Biochemist: The target is a dinitrogenase iron-molybdenum cofactor biosynthesis protein from Euryarchaeota, and the binder is a nanobody.

Target sequence: MRIGIPVMDKNGYESIIGQHFGRVPYFAIVDMEKKDISFIDNTSEHFGGMGKPPELLRSNDVEIMLCSALGPKAIQLFESYGIEIFVGASGTVRNTMEQWKNGNLREATDANACKEHRH

Starting nanobody: QVQLVESGGGLVQAGGSLRLSCAASGYTSSIYRMGWYRQAPGKERELVAGIYISVGVKYYADSVKGRFTISRDNAKNTVYLQMNSLKPEDTAVYYCAARLKTNLAILYWGQGTQVTVSS

This is the structural model for those sequences.
């Protein structure tokens, strides 16, 4: 299981979370089986990174993305690539991993669907 | 096509314990994660606990940490929720849910089991 996290720097687990996945310079890749962390450059251009980051993460075998926020259209796009989304991440990669393990991140797919399924 | 059947709900006094079971059947080889959600009258359905099947990572809502434990029987496609130190605010319908790796946009639900905690 590999987890992708949008980050502002390459400082291992102390890397700072970016607020917008399409505007960050890097993604941290946490491999839960190998227990290591690596980084890839966000090669997306401009705001159009929404169409490129899911492909980039999937080509690196990422199954889960943890981020601070994501819009409904972007959530659906990541899901179509087989990437589960959690929102509400903050601080460092280390803080974000702890939030996720402790259930402190919101499941973007379920939370958004629950609020809208009555319409 | 996955079917989920909850059992173990009932009436219990505050401070008591209850153990919920969720048995999965059908196309279970693709189950990515299983978990428990609850819904009290007039409230939104909320996460309680879950487990990622392949790596065994567990997560819990803040409101239940230290009181509830999710576990899994590897041989039976069954997850359990051990609920200790129950409070009246734990009163809800508890739903089992599963997400399959083959389609992350769909969350499969059980029919629910009632848990009532009396003061």
């Amino acid at each position: 299981m590999r987890i992708g996290i949008p980050v502002m720097d390459k400082n291992g687990y102390e890397s700072i979370i970016g607020q917008h996945f399409g505007r960050v310079p890097y993604f941290a890749i946490v491999d839960m089986e190998k227990k290591d962390i690596s980084f890839i450059d966000n090669t997306s251009e401009h705001f159009g990174g929404m169409g490129k980051p899911p492909e980039l993460l999937r080509s690196n075998d990422v199954e889960i993305m943890l981020c601070s926020a994501l819009g409904p259209k972007a959530i659906q796009l990541f899901e179509s690539y087989g990437i589960e989304i959690f929102v509400g991440a903050s601080g460092t990669v280390r803080n974000t991993m702890e939030q996720w393990k402790n259930g402190n991140l919101r499941e973007a797919t379920d939370a958004n669907a629950c609020k809208e399924h009555r319409h | 096509q996955v079917q989920l059947v909850e059992s173990g709900g009932g009436l219990v006094q505050a401070g008591g314990s209850l153990r919920l079971s969720c048995a999965a059947s059908g196309y279970t080889s693709s189950i990515y994660r299983m978990g428990w959600y609850r819904q009290a009258p007039g409230k939104e359905r909320e996460l309680v606990a879950g487990i990622y099947i392949s790596v065994g990572v567990k997560y819990y809502a803040d409101s239940v940490k230290g009181r509830f434990t999710i576990s899994r029987d590897n041989a039976k496609n069954t997850v359990y929720l051990q609920m200790n130190s129950l409070k009246p605010e734990d009163t809800a319908v508890y739903y089992c849910a599963a997400r399959l790796k083959t389609n992350l946009a769909i969350l499969y639900w059980g029919q629910g089991t009632q848990v009532t905690v009396s003061s």

How does it sit?

Structural biologist: The structures are modelled, so every effect on binding is a prediction rather than a measurement. Numbering runs sequentially along each chain, not by an antibody scheme.

The binder's Y52, in CDR2, rests on a hydrophobic patch of target M1, I64, F86 and W100, and hydrogen-bonds to target E84. Binder Y32, in CDR1, also touches target M1. Nearby, binder R33 forms salt bridges with target E84, E107 and D110, while R99 in CDR3 pairs with target E84 and D110.

Biochemist: What do binder mutations Y32H and Y52L do to those tyrosines on the patch?

Structural biologist: Predicted affinity is lower, so the start remains the parent sequence, the one each mutant builds on. No reliable pose emerges. Leucine cannot make the hydrogen bond to target E84, which may contribute.

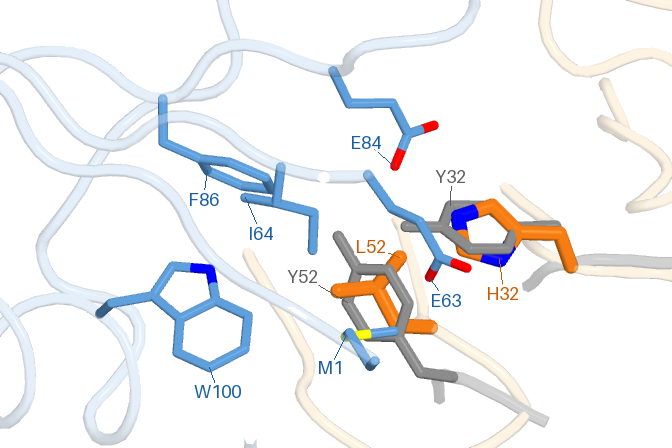
Binder Y52L and Y32H, old side chains gray and new orange, with target residues including M1, E84 and W100 in blue. Throughout, dashed lines are the polar contacts of just the one model drawn; the description keeps to bonds found in a majority of the models.

Biochemist: And R33K with S54E? R33 bridges the target's acids, while S54 only grazes target M1.

Structural biologist: Computed binding goes up sharply, and this becomes the parent sequence. K33 keeps only the bridge to target E84, and E54 finds no lasting partner. The binder repositions, its Y32 hydrogen-bonding to target E63 and its L47 meeting target E107. That new seating may explain the gain, though neither mutation is isolated.

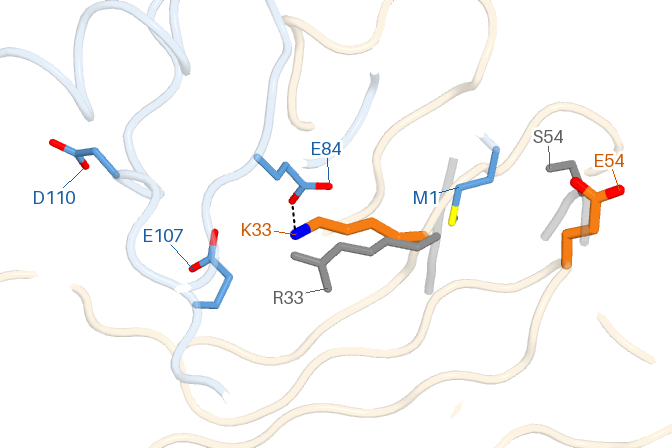
Binder R33K and S54E with target M1, E84, E107 and D110.

Biochemist: What about Y59V, L107M and Y108I? Y59 lies against target F86 and E107, L107 brushes target A113, and Y108 has no stable contact.

Structural biologist: That mutant is far inferior by the score. The pose moves, V59 retains only target F86, and M107 and I108 hold nothing. Valine is probably too short to span the tyrosine's surface.

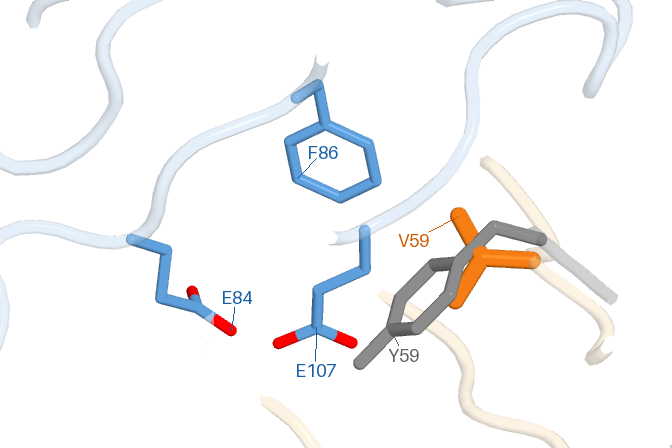
Binder Y59V with target E84, F86 and E107.

Biochemist: V57L and A105S? V57 touches target W100 and K101, and A105 skims target G82.

Structural biologist: Predicted affinity is much lower. L57 keeps only target W100, and S105 hydrogen-bonds to target E79. In the altered pose, binder Y32 leaves target M1 and E63 for E84, possibly a poor exchange.

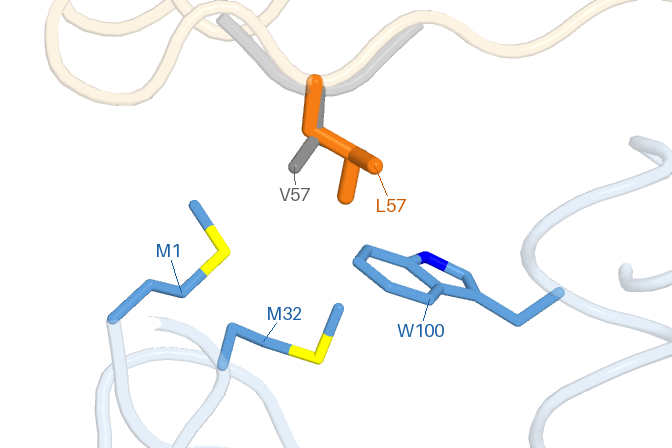
Binder V57L with target M1, M32 and W100, the old binder overlaid on the new pose.

Biochemist: Take Y32F, A105R and L107F. Y32 contacts target M1 and hydrogen-bonds to target E63; the others graze target G82 and A113.

Structural biologist: Predicted affinity is higher, and all three join the parent sequence. F32 gives up the hydrogen bond but lies against target M1, E63 and now I64. R105 brushes target E79 and G82, and F107 target H117. A more hydrophobic ring plausibly suits the patch, though the credit cannot be divided.

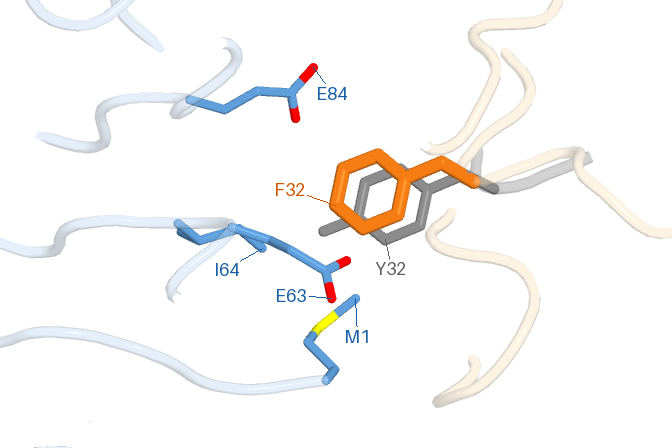
Binder Y32F with target M1, E63, I64 and E84.

Biochemist: How about Y52H with I106S? Y52 covers the patch, and I106 just reaches target H117.

Structural biologist: Computed binding goes down steeply. H52 still hydrogen-bonds to target E84, and S106 bonds to target H117, but the packing at binder positions 52 and 32 disappears. The hydrogen bond alone seems insufficient.

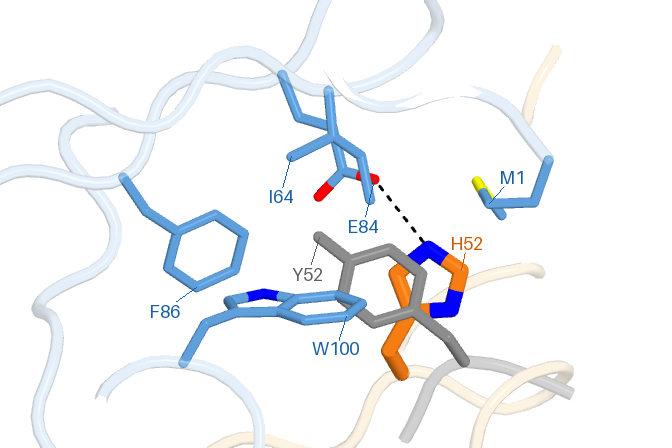
Binder Y52H with target M1, I64, E84, F86 and W100.

Biochemist: F32L and R105A? F32 sits on target M1, E63 and I64, while R105 lightly touches target E79 and G82.

Structural biologist: By the score, it is far inferior. L32 makes only glancing contacts and A105 has no steady one, although binder K33 gains a bridge to target E107. Leucine may not replace the ring's broad face.

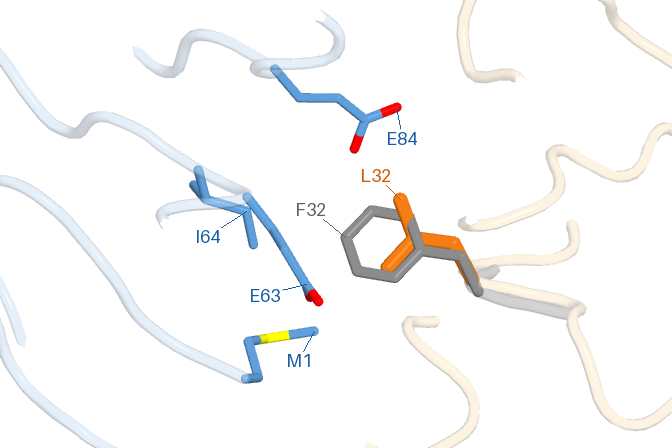
Binder F32L with target M1, E63, I64 and E84.

Biochemist: Suppose that same ring changes through F32T, alongside F107W, where F107 grazes target H117.

Structural biologist: Predicted affinity is far lower. W107 settles against target A113 and binder K33 bridges to target E107, but T32 merely brushes target E63. The lost packing probably outweighs those gains.

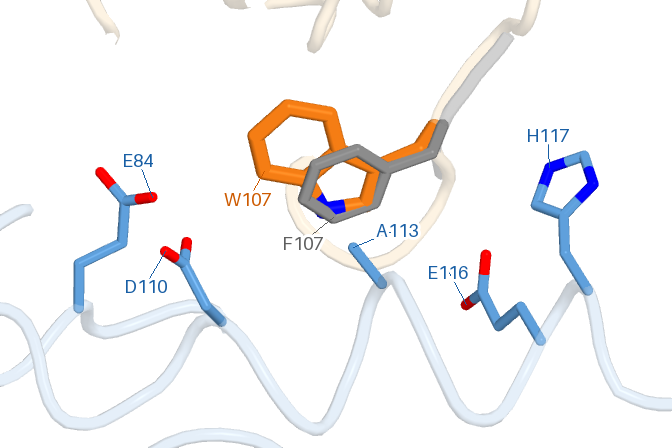
Binder F107W with target D110, A113 and H117.

Biochemist: What of V57Q and N103H? V57 rests on target W100 and K101, and N103 has no regular partner.

Structural biologist: Computed binding goes down. Q57 keeps both contacts and hydrogen-bonds to their backbone. H103 meets target R58 and makes a backbone hydrogen bond with target G82. These added contacts don't explain the decline.

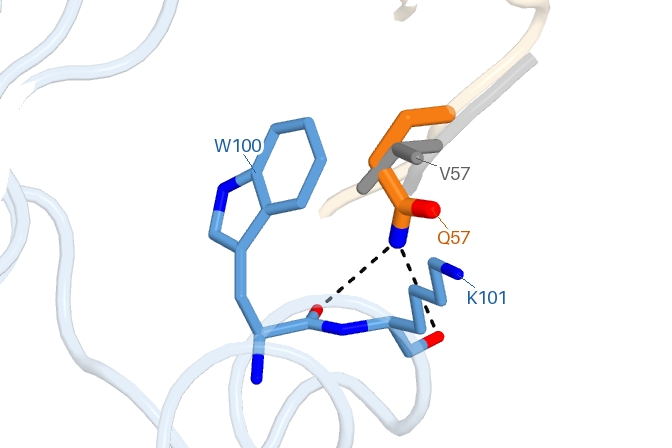
Binder V57Q with target W100 and K101.

Biochemist: And F32K with K33Y, changing the ring on target M1, E63 and I64 and the bridge to target E84?

Structural biologist: The mutant is greatly inferior by the score and cannot be placed with confidence. Presumably charge suits the hydrophobic patch poorly, and tyrosine cannot supply a salt bridge.

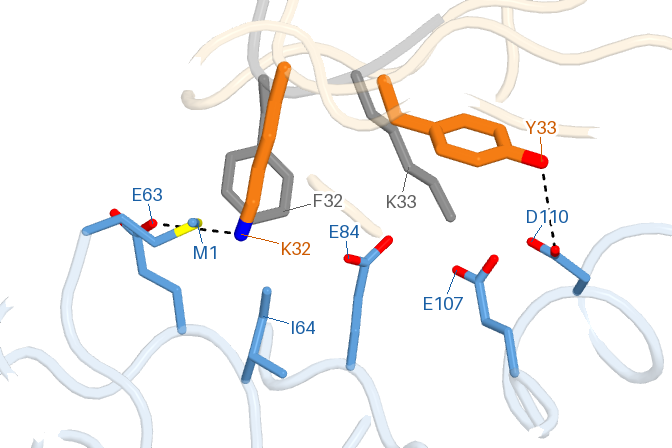
Binder F32K and K33Y with target M1, E63, I64 and E84.

Biochemist: R99S and F107D? R99 pairs with target E84, and F107 skims target H117.

Structural biologist: Predicted affinity is much lower. The binder shifts, and neither new residue holds a contact. Removing a positive charge while adding a negative one likely works against this acidic surface.

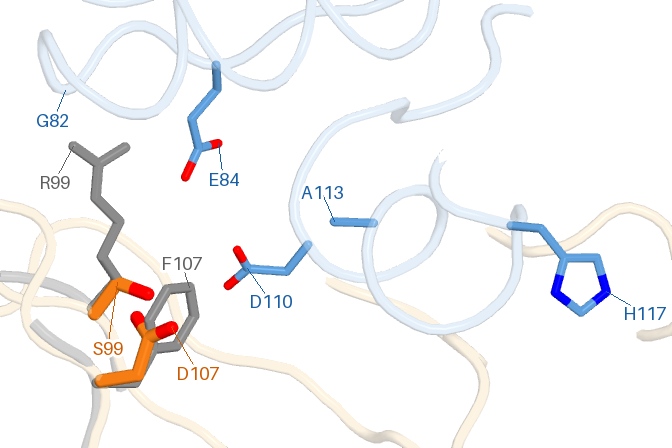
Binder F107D and R99S with target E84, D110 and H117.

Biochemist: What happens with Y52K and V55I? Y52 fills the patch, and V55 touches target M1 and M32.

Structural biologist: Computed binding goes down a long way, with no dependable pose. Lysine could in principle pair with target E84, but probably cannot reproduce the ring's packing.

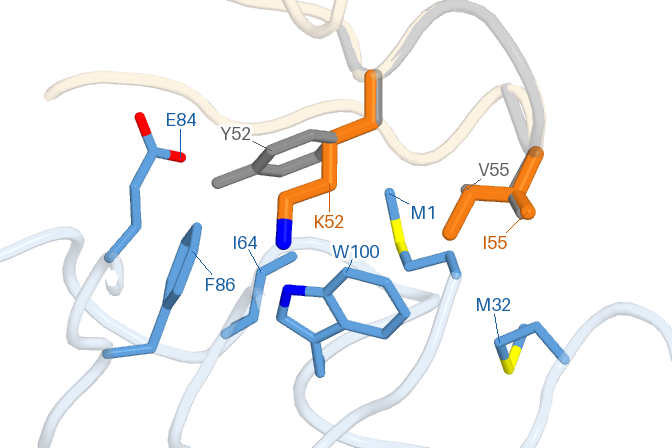
Binder Y52K and V55I with target M1, M32, E84 and W100, the mutant overlaid on the earlier pose.

Biochemist: Consider V57T, Y59W and R99N. V57 contacts target W100 and K101, Y59 target F86 and E107, and R99 target E84.

Structural biologist: It is inferior by the score. In a changed pose, T57 meets target M1, and W59 spreads over target F86, W100 and G103. However, N99 makes no bridge, and binder F32 leaves target M1 and I64, which may cancel the tryptophan's added contacts.

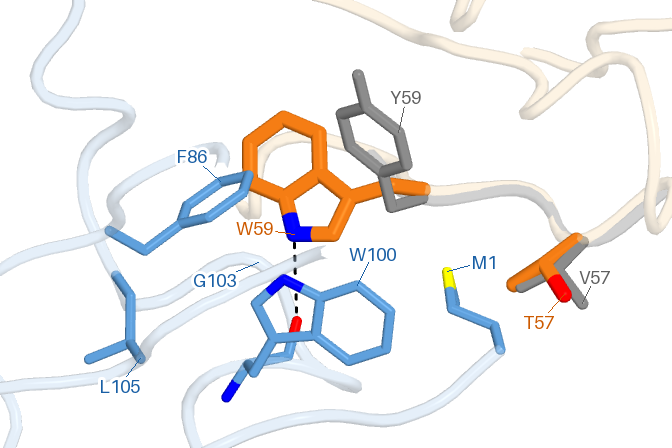
Binder Y59W and V57T with target M1, F86, W100 and G103, the old binder overlaid on the new pose.

Biochemist: R99K with L104R? R99 bridges to target E84, and L104 now has no consistent contact.

Structural biologist: This mutant is superior by the score and becomes the parent sequence. K99 preserves the bridge. R104 lies against target E63 and G82, hydrogen-bonding to the latter's backbone, and binder R105 gains target S80. The wider CDR3 contact may outweigh R104's closeness to the positive target R58.

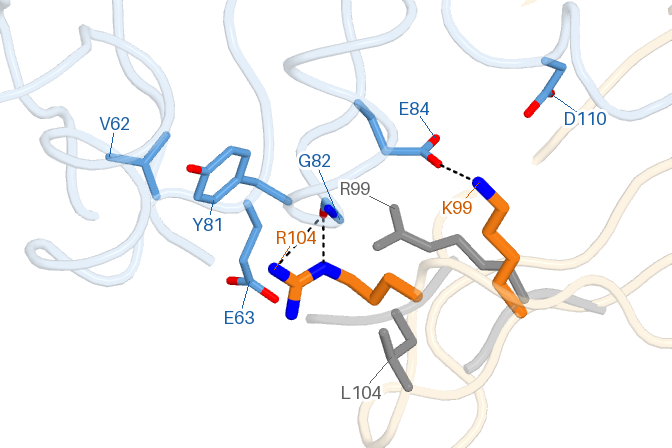
Binder L104R and R99K with target E63, G82 and E84, the old binder overlaid on the new pose.

Biochemist: What about Y52R and Y59D, with Y52 on the patch and Y59 on target F86 and E107?

Structural biologist: Predicted affinity is far lower, and the placement is uncertain. Putting charges where both rings cover hydrophobic surface is a likely cause.

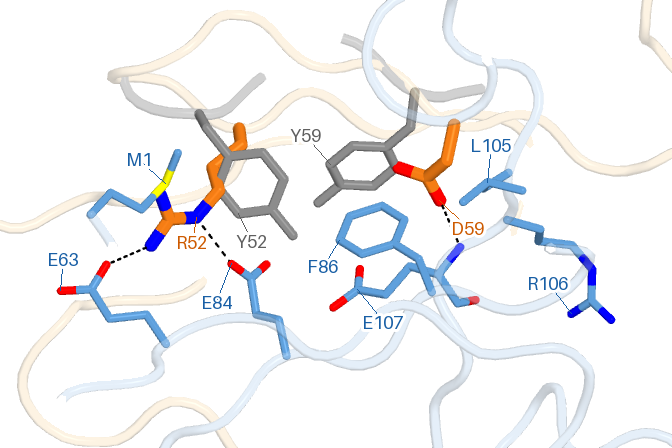
Binder Y52R and Y59D with target M1, E84, F86 and E107.

Biochemist: K33V and R104K? K33 now bridges to target E84 and D110, and R104 contacts target E63 and G82.

Structural biologist: Computed binding goes down markedly. K104 keeps both neighbours and bridges to target E63, but V33 holds nothing. The pose changes, and binder Y37 loses target D110. Losing the charge at 33 seems the likelier problem.

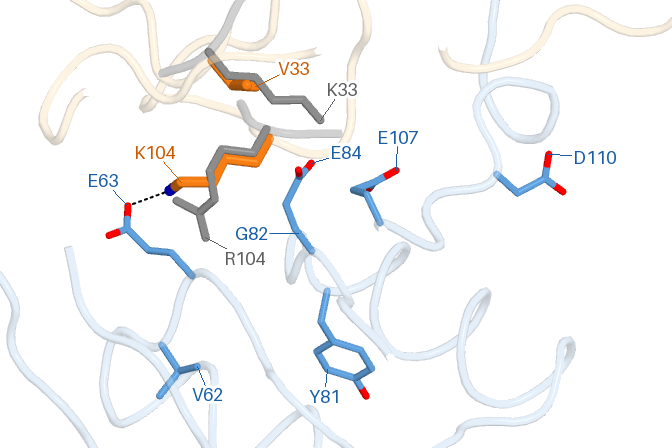
Binder R104K and K33V with target E63, G82, E84 and D110.

Biochemist: And Y52D with F107W? Y52 covers the patch and bonds to target E84; F107 now rests on target D110 and A113.

Structural biologist: It is far inferior by the score, without a trustworthy pose. Aspartate would remove the ring and might repel target E84.

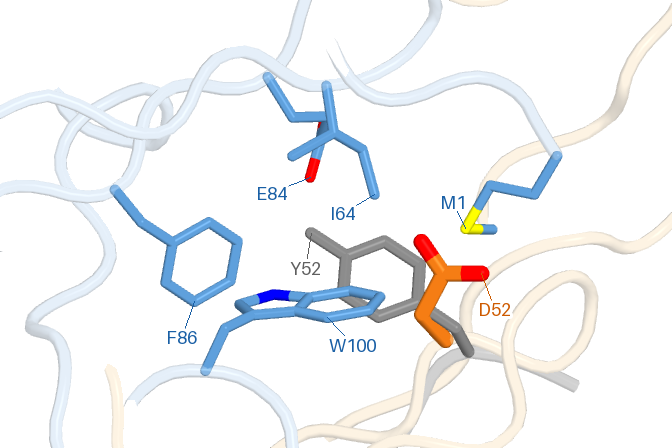
Binder Y52D with target M1, I64, E84, F86 and W100, the mutant overlaid on the earlier pose.

Biochemist: How do F32L and Y52E fare? Both rings touch target M1, I64 and E84.

Structural biologist: Predicted affinity is much lower, and no clear arrangement emerges. Glutamate probably shares aspartate's difficulty, compounded by losing the neighbouring ring.

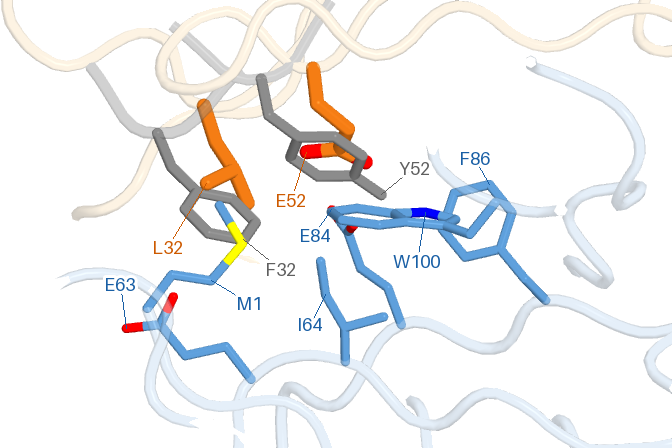
Binder Y52E and F32L with target M1, E63, I64, E84 and W100.

Biochemist: F32N and V57P? F32 lies on target M1, E63, I64 and E84, and V57 on target W100 and K101.

Structural biologist: Computed binding goes down heavily, leaving the pose unresolved. Asparagine may be too small and polar, and proline could distort CDR2.

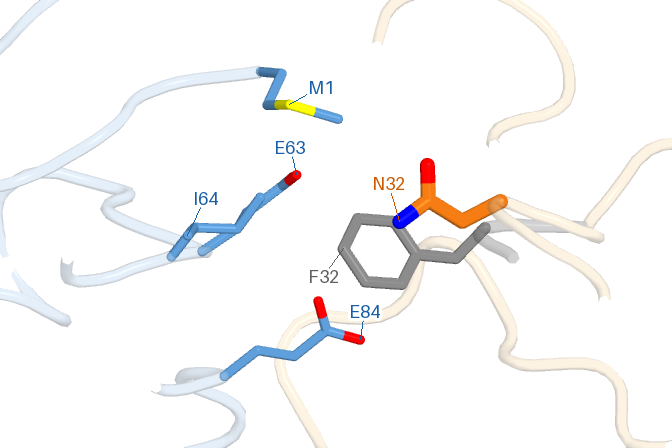
Binder F32N with target M1, E63, I64 and E84.

Biochemist: Which design comes out best overall?

Structural biologist: The one carrying Y32F, R33K, S54E, R99K, L104R, A105R and L107F. Its predicted affinity is far higher than the start's, and its interface is modelled with confidence.

Final sequence: QVQLVESGGGLVQAGGSLRLSCAASGYTSSIFKMGWYRQAPGKERELVAGIYIEVGVKYYADSVKGRFTISRDNAKNTVYLQMNSLKPEDTAVYYCAAKLKTNRRIFYWGQGTQVTVSS

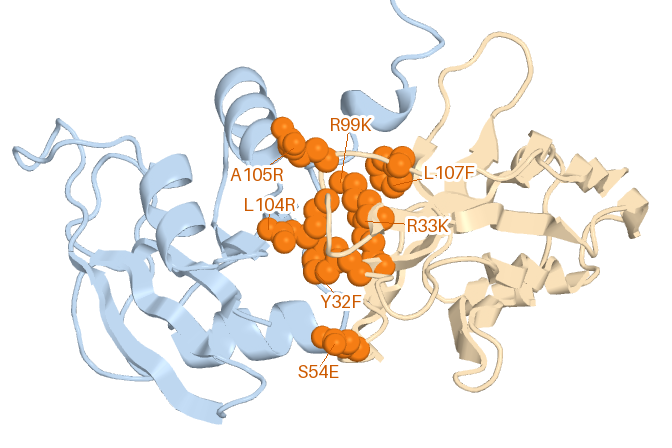
The final complex, target pale blue and binder pale orange, with side chains that differ from the start as orange spheres.

Biochemist: So what does this target want from a binder?

Structural biologist: The predictions favor aromatic rings on its hydrophobic patch and positive charges against its acids. Binder Y52 covers target M1, I64, F86 and W100 while hydrogen-bonding to target E84, flanked by binder F32 and Y59. Compact valines at binder positions 55 and 57 line the edge.

On the acidic side, they favor binder K33 and K99 pairing with target E84, with binder K33 and Y37 also engaging target D110. In CDR3, R104, R105 and F107 extend the contact to target G82, S80 and A113, respectively.

Because the mutations come in groups, individual preferences are inferences. Still, the predictions argue against shrinking or charging the rings at binder positions 32, 52 and 59, removing the positive charge at 33 or 99, or replacing V57. Extra hydrogen bonds at the rim do not appear to repay lost packing at the centre.